Minibinder design against a bacterial toxin

The target was the toxin component of a bacterial toxin-antitoxin system.

Target sequence: MRLKILADESVDFRIVTNLMNEGFEVISVLKEYQGIQDREVLELAHRFEALLLTEDKDFGEWVFAHKFRQTSVIFLRYYASEIEHIRRSVIKVLREHNVSLYGKFVVVTVKKIRIREIL

Starting binder sequence: QNLLDRNLTPEEREEAIAYIREVMRINGYSEEQIEEFIAFAKEVAKKRGGANYGNIFPIFLMWDDYLDQ

Predicted structure:
């Protein structure tokens, strides 16, 4: 029932802080696992059964490269000027879709949210 | 080490395209829509001077661009 979010080091920490303040369970790689490799981040996401929150295209490539296609991903795609809007988009998708986001590859922009299966 | 920092072989590229087709199918797209998208993605790659699509994820993101038009 409860979402668990693993935020990789690429995510603007203001977004991470905002999610925590809104009551989401967030594990920050930057705070708790600083310096681990991308593969290790993906392994943690699977171990914690967490949604991986990221802005880093490299994680998209890792997920699609067979070994990690079952990872639940929220990929943020926005310009730096849109930081205040993207914060709201992330909260919206988490609240509206909740546990249905597990197993999905989600692309979040300020204007659109696209939820897809990639198995 | 591997797939993030290099161009795909022709075989790997065909596998990437086949995978994208399958992903589009399970997400409810028709064969006509899938073929139209693949044609779109190839044209975008040509216009950007990239004979190689690189990796699967850029193609996946082109799918968003296609839908946004």
């Amino acid at each position: 029932m409860r979402l668990k979010i693993l935020a990789d080091e690429s995510v603007d920490f203001r977004i991470v802080t905002n999610l925590m303040n809104e009551g989401f369970e967030v594990i920050s790689v930057l705070k708790e696992y600083q310096g681990i490799q991308d593969r290790e981040v993906l392994e943690l996401a699977h171990r914690f059964e967490a949604l991986l929150l990221t802005e880093d295209k490299d994680f998209g490539e890792w997920v699609f490269a067979h070994k990690f296609r079952q990872t639940s991903v929220i990929f943020l795609r926005y310009y730096a000027s849109e930081i205040e809007h993207i914060r709201r988009s992330v909260i919206k998708v988490l609240r509206e879709h909740n546990v249905s986001l597990y197993g999905k590859f989600v692309v979040v922009t300020v204007k659109k949210i696209r939820i897809r299966e990639i198995l | 080490q591997n797939l993030l920092d290099r161009n795909l072989t022709p075989e790997e590229r065909e596998e990437a395209i086949a995978y994208i087709r399958e992903v589009m199918r399970i997400n409810g797209y028709s064969e006509e829509q899938i073929e139209e998208f693949i044609a779109f993605a190839k044209e975008v790659a040509k216009k950007r001077g990239g004979a190689n699509y690189g990796n699967i994820f850029p193609i996946f993101l082109m799918w968003d661009d296609y839908l946004d038009q």

All structures and binding effects described here were computed rather than measured.

Round 1. The binder replacements Asn27Asp and Phe57His gave a large predicted regression from the starting design, with no reliable pose. Asn27 had hydrogen-bonded to the backbone of target Glu117, and Phe57 had nestled against target Lys57, Gly60, Glu61, Phe64, Phe75 and Phe105. Histidine was probably too polar for that aromatic patch, and aspartate lacks the amide hydrogen-bond donor.

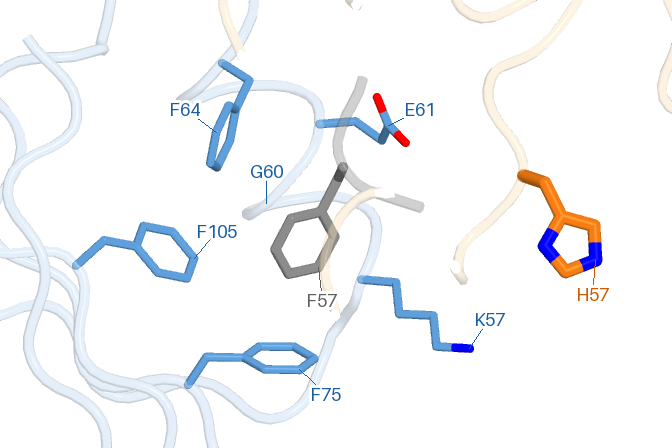
Phe57His, laid onto the earlier pose, near target Phe64, Phe75 and Phe105, with the old side chain gray, the new one orange and target residues blue. These views use one predicted model apiece and draw its polar contacts as dashes; the text follows the consensus of the predictions, so the two can differ.

Round 2. With Ile26Leu and Asp65Met, the modelled complex weakened sharply and its pose became uncertain. Ile26 had rested on target Glu117, while Asp65 had formed a salt bridge with target Arg77. Losing the charge seemed the likelier cause, though neither replacement was tested alone.

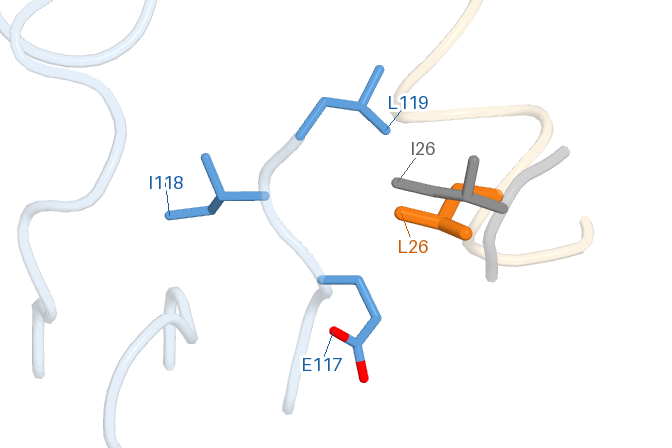
Ile26Leu with target Glu117, Ile118 and Leu119.

Round 3. Following Val23Phe and Asp65Glu, the complex was predicted to be less stable. Glu65 kept the bridge to target Arg77, while Phe23 left the valine's partner, target Ile118, for Phe64, Phe105 and Arg116. The binder shifted, and its Ile56, Phe60 and Trp63 lost contacts with those same residues, suggesting that the new ring crowded them out.

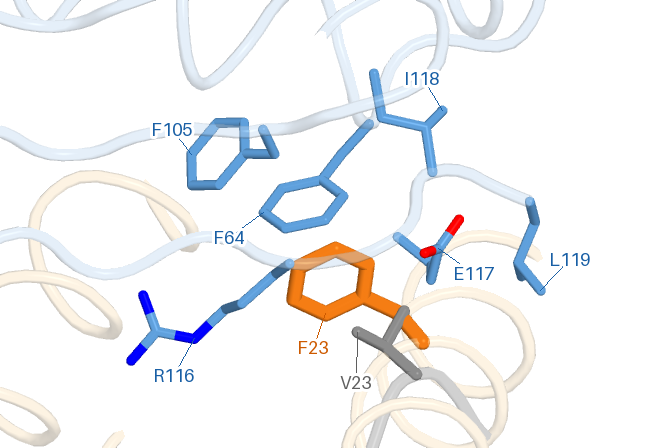
Val23Phe with target Phe64, Phe105, Arg116 and Ile118.

Round 4. When the binder carried Ile56Asn and Asp64Tyr, its predicted affinity fell steeply, and it could not be placed reliably. Ile56 had lain against target Phe64, and Asp64 had paired with target Arg77, Arg114 and Arg116. Tyrosine offered that basic cluster no countercharge.

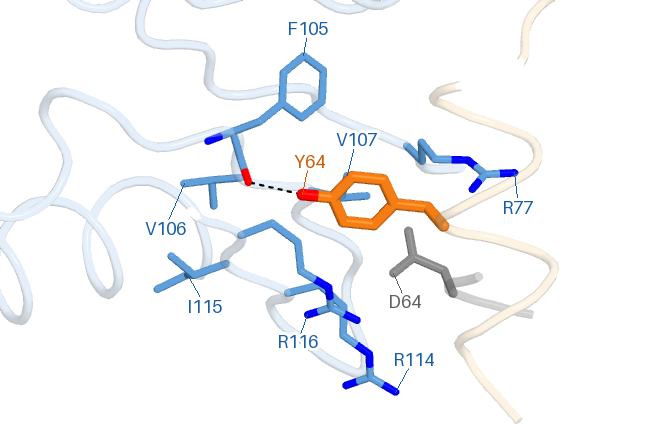
Asp64Tyr with target Arg77, Arg114 and Arg116.

Round 5. Ile26Tyr and Leu61Tyr marked a large computed regression, leaving no trustworthy pose. The original side chains had touched target Glu117 and Arg77, respectively. Either ring may have been too bulky for its site.

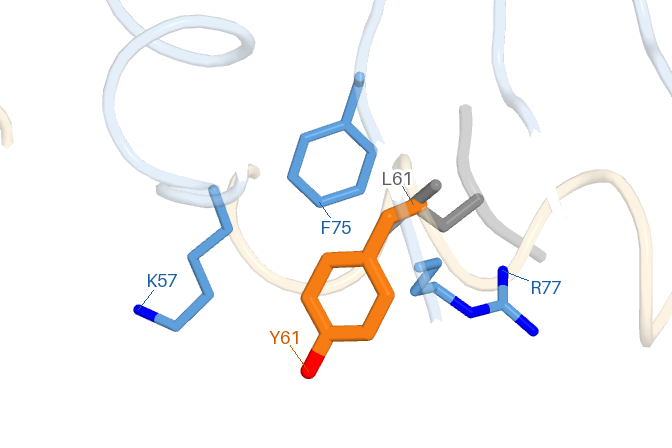
Leu61Tyr with target Lys57, Phe75 and Arg77.

Round 6. Owing to Phe60Trp and Asp68Glu, the predicted complex weakened. In a shifted pose, Trp60 kept target Phe64 and Arg116 but lost Phe105 and Ile118. Glu68 still paired with target Arg114 but no longer with Lys112, so the longer acid may have fitted less well between them.

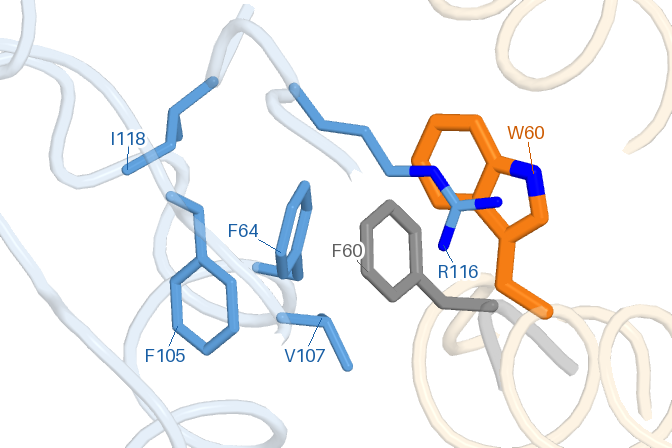
Phe60Trp with target Phe64, Phe105, Arg116 and Ile118.

Round 7. Following Phe60Trp and Asp64Ala, the modelled complex was far less stable and had no dependable pose. Since the tryptophan had still docked in round 6, suspicion fell on the alanine, which could not pair with the target arginines that Asp64 had held.

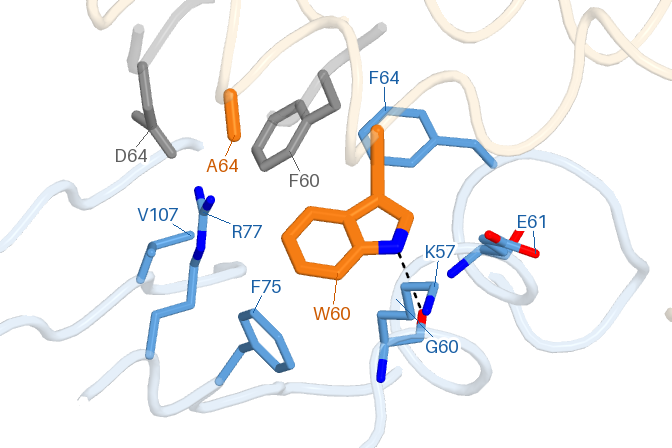
Phe60Trp and Asp64Ala with target Phe64, Phe75, Arg77 and Val107.

Round 8. With Gln1Trp and Val23Trp in the binder, expected affinity fell and the placement was unclear. Gln1 had made no lasting contact, whereas Val23, in the first helix, had touched target Ile118. As in round 3, a large ring at position 23 may have been hard to accommodate.

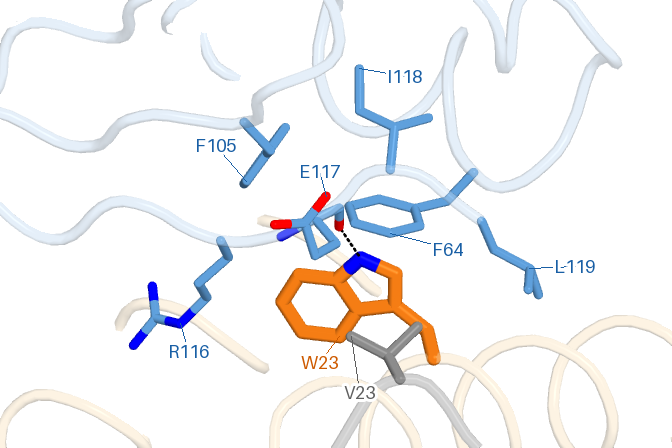
Val23Trp with target Phe64, Phe105, Arg116 and Ile118.

Round 9. Asn27Asp and Asp65Ile were predicted to be a major regression, without a credible pose. Isoleucine could not bridge to target Arg77, and Asp27 brought a negative charge close to target Glu117. Either could have been responsible.

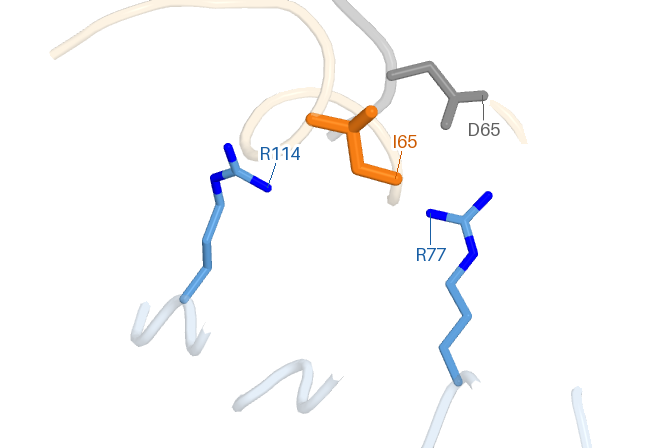
Asp65Ile, laid onto the earlier pose, with target Arg77 and Arg114.

Round 10. With Phe60Trp and Asp64Glu, the computed complex held about as well as before, and the starting design remained the best so far. The pose shifted, Trp60 lay on target Phe64 and Arg116, and Glu64 bridged to target Arg114 and Arg116, though not Arg77. This variant differed from round 7 only at position 64, so glutamate clearly outperformed alanine there, most plausibly through its charge.

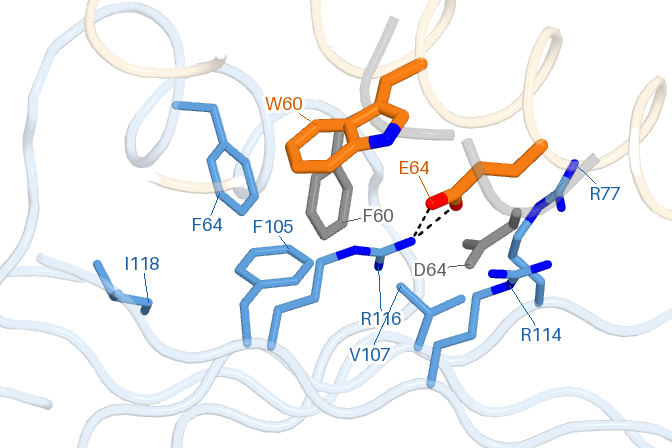
Asp64Glu and Phe60Trp with target Phe64, Arg77, Arg114 and Arg116.

Round 11. Following Tyr19Asn and Asn55Tyr, the complex was predicted to be more stable, and both replacements were carried forward. Tyr19 had lain against target Phe64, Arg69, Ile118 and Leu119, hydrogen-bonding to the Ile118 backbone. In the new pose, Asn19 hydrogen-bonded to target Arg69 and the backbone of Val63 and Phe64, while Tyr55 rested on target Glu61 as the asparagine had. Binder Leu3 and Leu8 reached target His66, and Ala16 met target Ala65, although Ile56, Phe60 and Trp63 lost some packing. The small amide may have let the binder settle against the end of this target helix, but its contribution was not isolated.

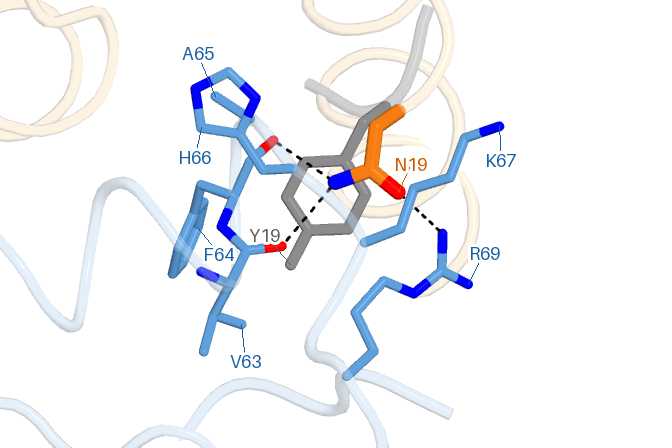
Tyr19Asn, with the old binder laid onto the new pose, near target Val63, Phe64 and Arg69.

Round 12. When the binder also carried Ile56Thr and Asp68Ser, predicted affinity dropped far below that of the new best design, and no pose was convincing. Ile56 now bonded to target Glu61 through its backbone, which threonine could in principle also do. Serine, however, could not replace Asp68's salt bridges to target Lys112 and Arg114.

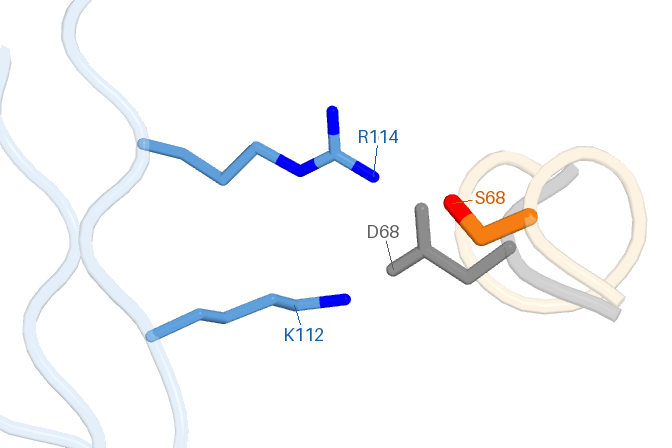
Asp68Ser, laid onto the earlier pose, with target Lys112 and Arg114.

Round 13. Asn19Glu and Asp64Tyr gave a large modelled regression from the best design so far, with the pose unresolved. Glutamate could not donate hydrogen bonds to the target backbone as asparagine could, and tyrosine again removed the charge facing target Arg114 and Arg116.

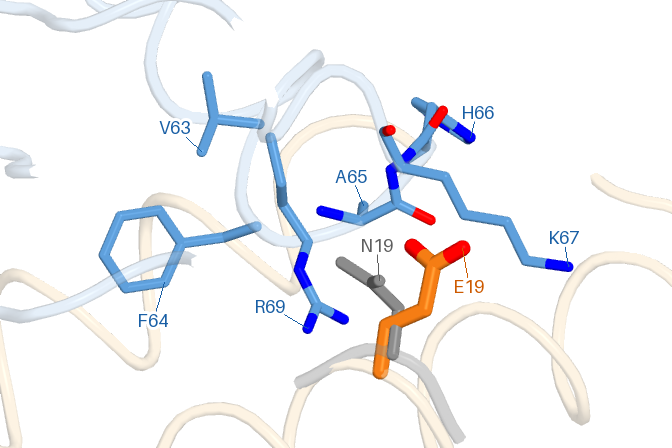
Asn19Glu, laid onto the earlier pose, with target Val63, Phe64 and Arg69.

Round 14. Owing to Tyr55Phe and Leu61Glu, the predicted complex weakened. Phe55 lost steady contact with target Glu61. At binder position 61, the glutamate formed salt bridges with target Lys57 and Arg77 but gave up the leucine's packing on target Phe75 and Val107. Even beside basic residues, this site may have been better served by a hydrophobic side chain.

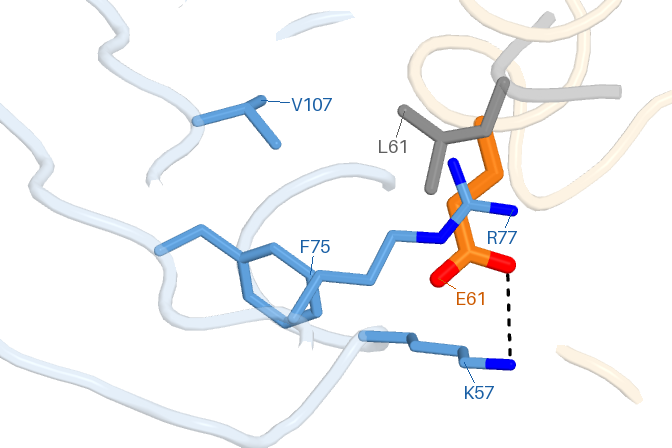
Leu61Glu with target Lys57, Phe75, Arg77 and Val107.

Round 15. Following Ile56Gln and Asp64Phe, the computed complex was much less stable. Gln56 lost the backbone bond to target Glu61. The new phenylalanine lay against target Phe105, Val107, Arg114 and Arg116, but the aspartate's salt bridges were gone, and binder Phe57 lost contact with target Phe64 and Phe105. The added packing apparently did not repay these losses.

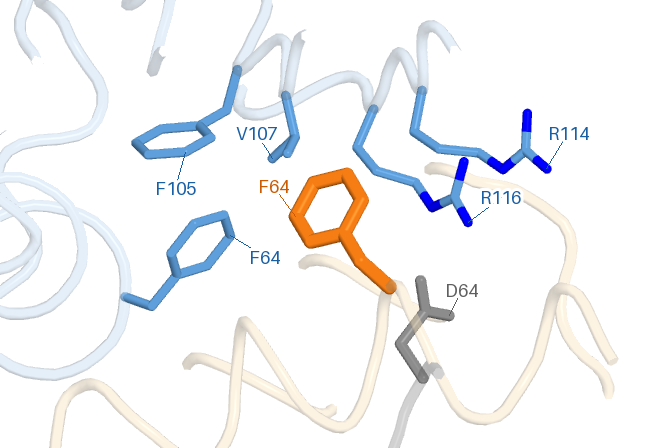
Asp64Phe with target Phe105, Val107, Arg114 and Arg116.

Round 16. With Phe60Met and Leu67Lys in the binder, predicted affinity rose, and both were kept. Met60 touched target Phe64 and Arg116 just as the phenylalanine had, and neither side chain at binder position 67 made steady contact. Binder Leu61 gained packing on target Lys57, and Asp64 on target Arg114, while Leu8 left target His66 and Phe57 lost packing on target Glu61. The flexible methionine may have eased the fit, but the contacts did not clearly explain the gain.

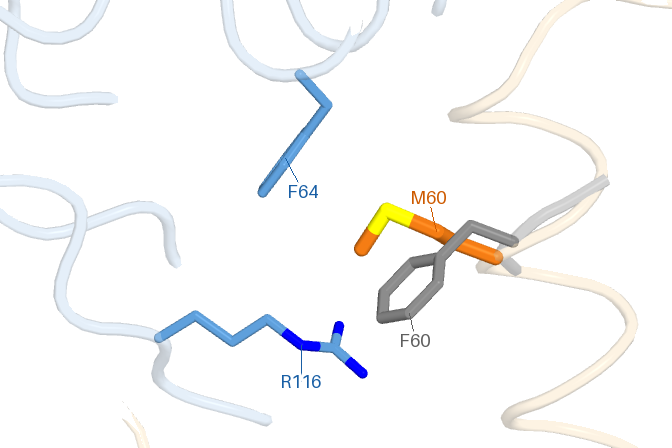
Phe60Met with target Phe64 and Arg116.

Round 17. Asn2Arg and Asp64Gln were a large predicted regression from the best design so far. Asn2 had only grazed target Trp62, whereas Arg2 formed a salt bridge with target Asp58. Gln64 hydrogen-bonded to target Arg114 but could not form salt bridges with it or Arg116, and binder Met60 also lost Arg116. A neutral polar group seemed a poor substitute for the acid.

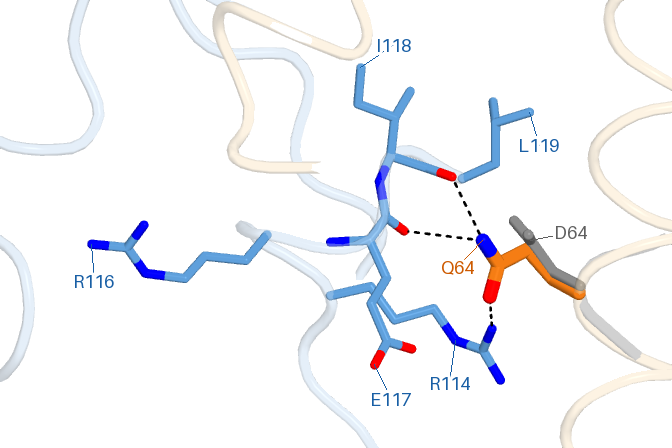
Asp64Gln with target Arg114 and Arg116.

Round 18. With Asn2Asp and Leu3Phe, the modelled complex held essentially as before, and neither was kept. Asp2 lost the marginal contact with target Trp62, while Phe3 covered target Trp62 and His66 as leucine had, suggesting some tolerance at this end of the binder.

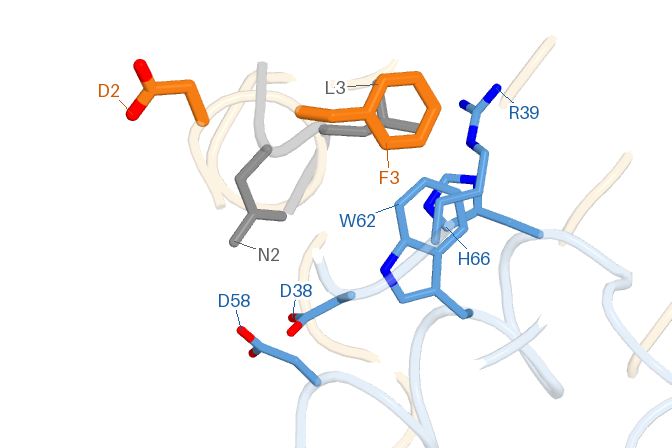
Leu3Phe and Asn2Asp with target Asp58, Trp62 and His66.

The best design overall came from round 16 and carried Tyr19Asn, Asn55Tyr, Phe60Met and Leu67Lys. It was predicted to bind far better than the starting design, with a confidently modelled interface.

Final binder sequence: QNLLDRNLTPEEREEAIANIREVMRINGYSEEQIEEFIAFAKEVAKKRGGANYGYIFPIMLMWDDYKDQ

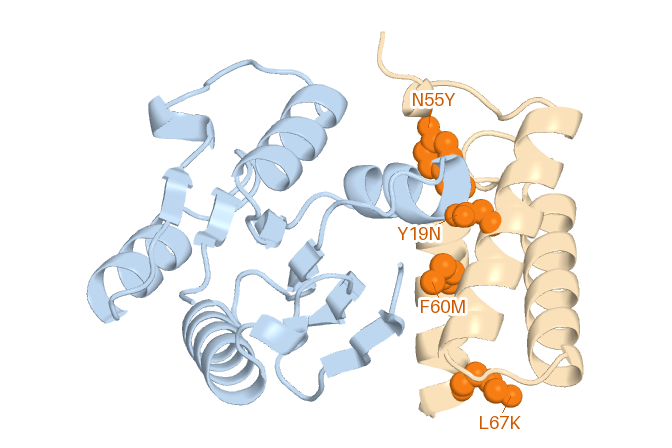
The final complex, with the target pale blue, the binder pale orange and the side chains that differ from the start as orange spheres.

The predictions favored a binder with a hydrophobic center flanked by acids. Binder Phe57, Met60 and Leu61 together covered target Phe64, Phe75, Phe105 and Val107. On the same helix, Asp64 paired with target Arg114 and Arg116, Asp65 with Arg77, and Asp68 with Lys112 and Arg114. Every variant that neutralized one of these aspartates fared much worse, although each carried a second replacement.

Elsewhere, the predictions favored small amides at binder positions 19 and 27 to hydrogen-bond with the target backbone, and nonpolar side chains at positions 3 and 4 against target Trp62. They argued against large rings at binder position 23, acids at 19, 27 or 61, and polar replacements for Ile56 or Phe57. Extra packing or a new salt bridge did not help in variants that also gave up the hydrophobic contacts of position 61 or the charge at position 64.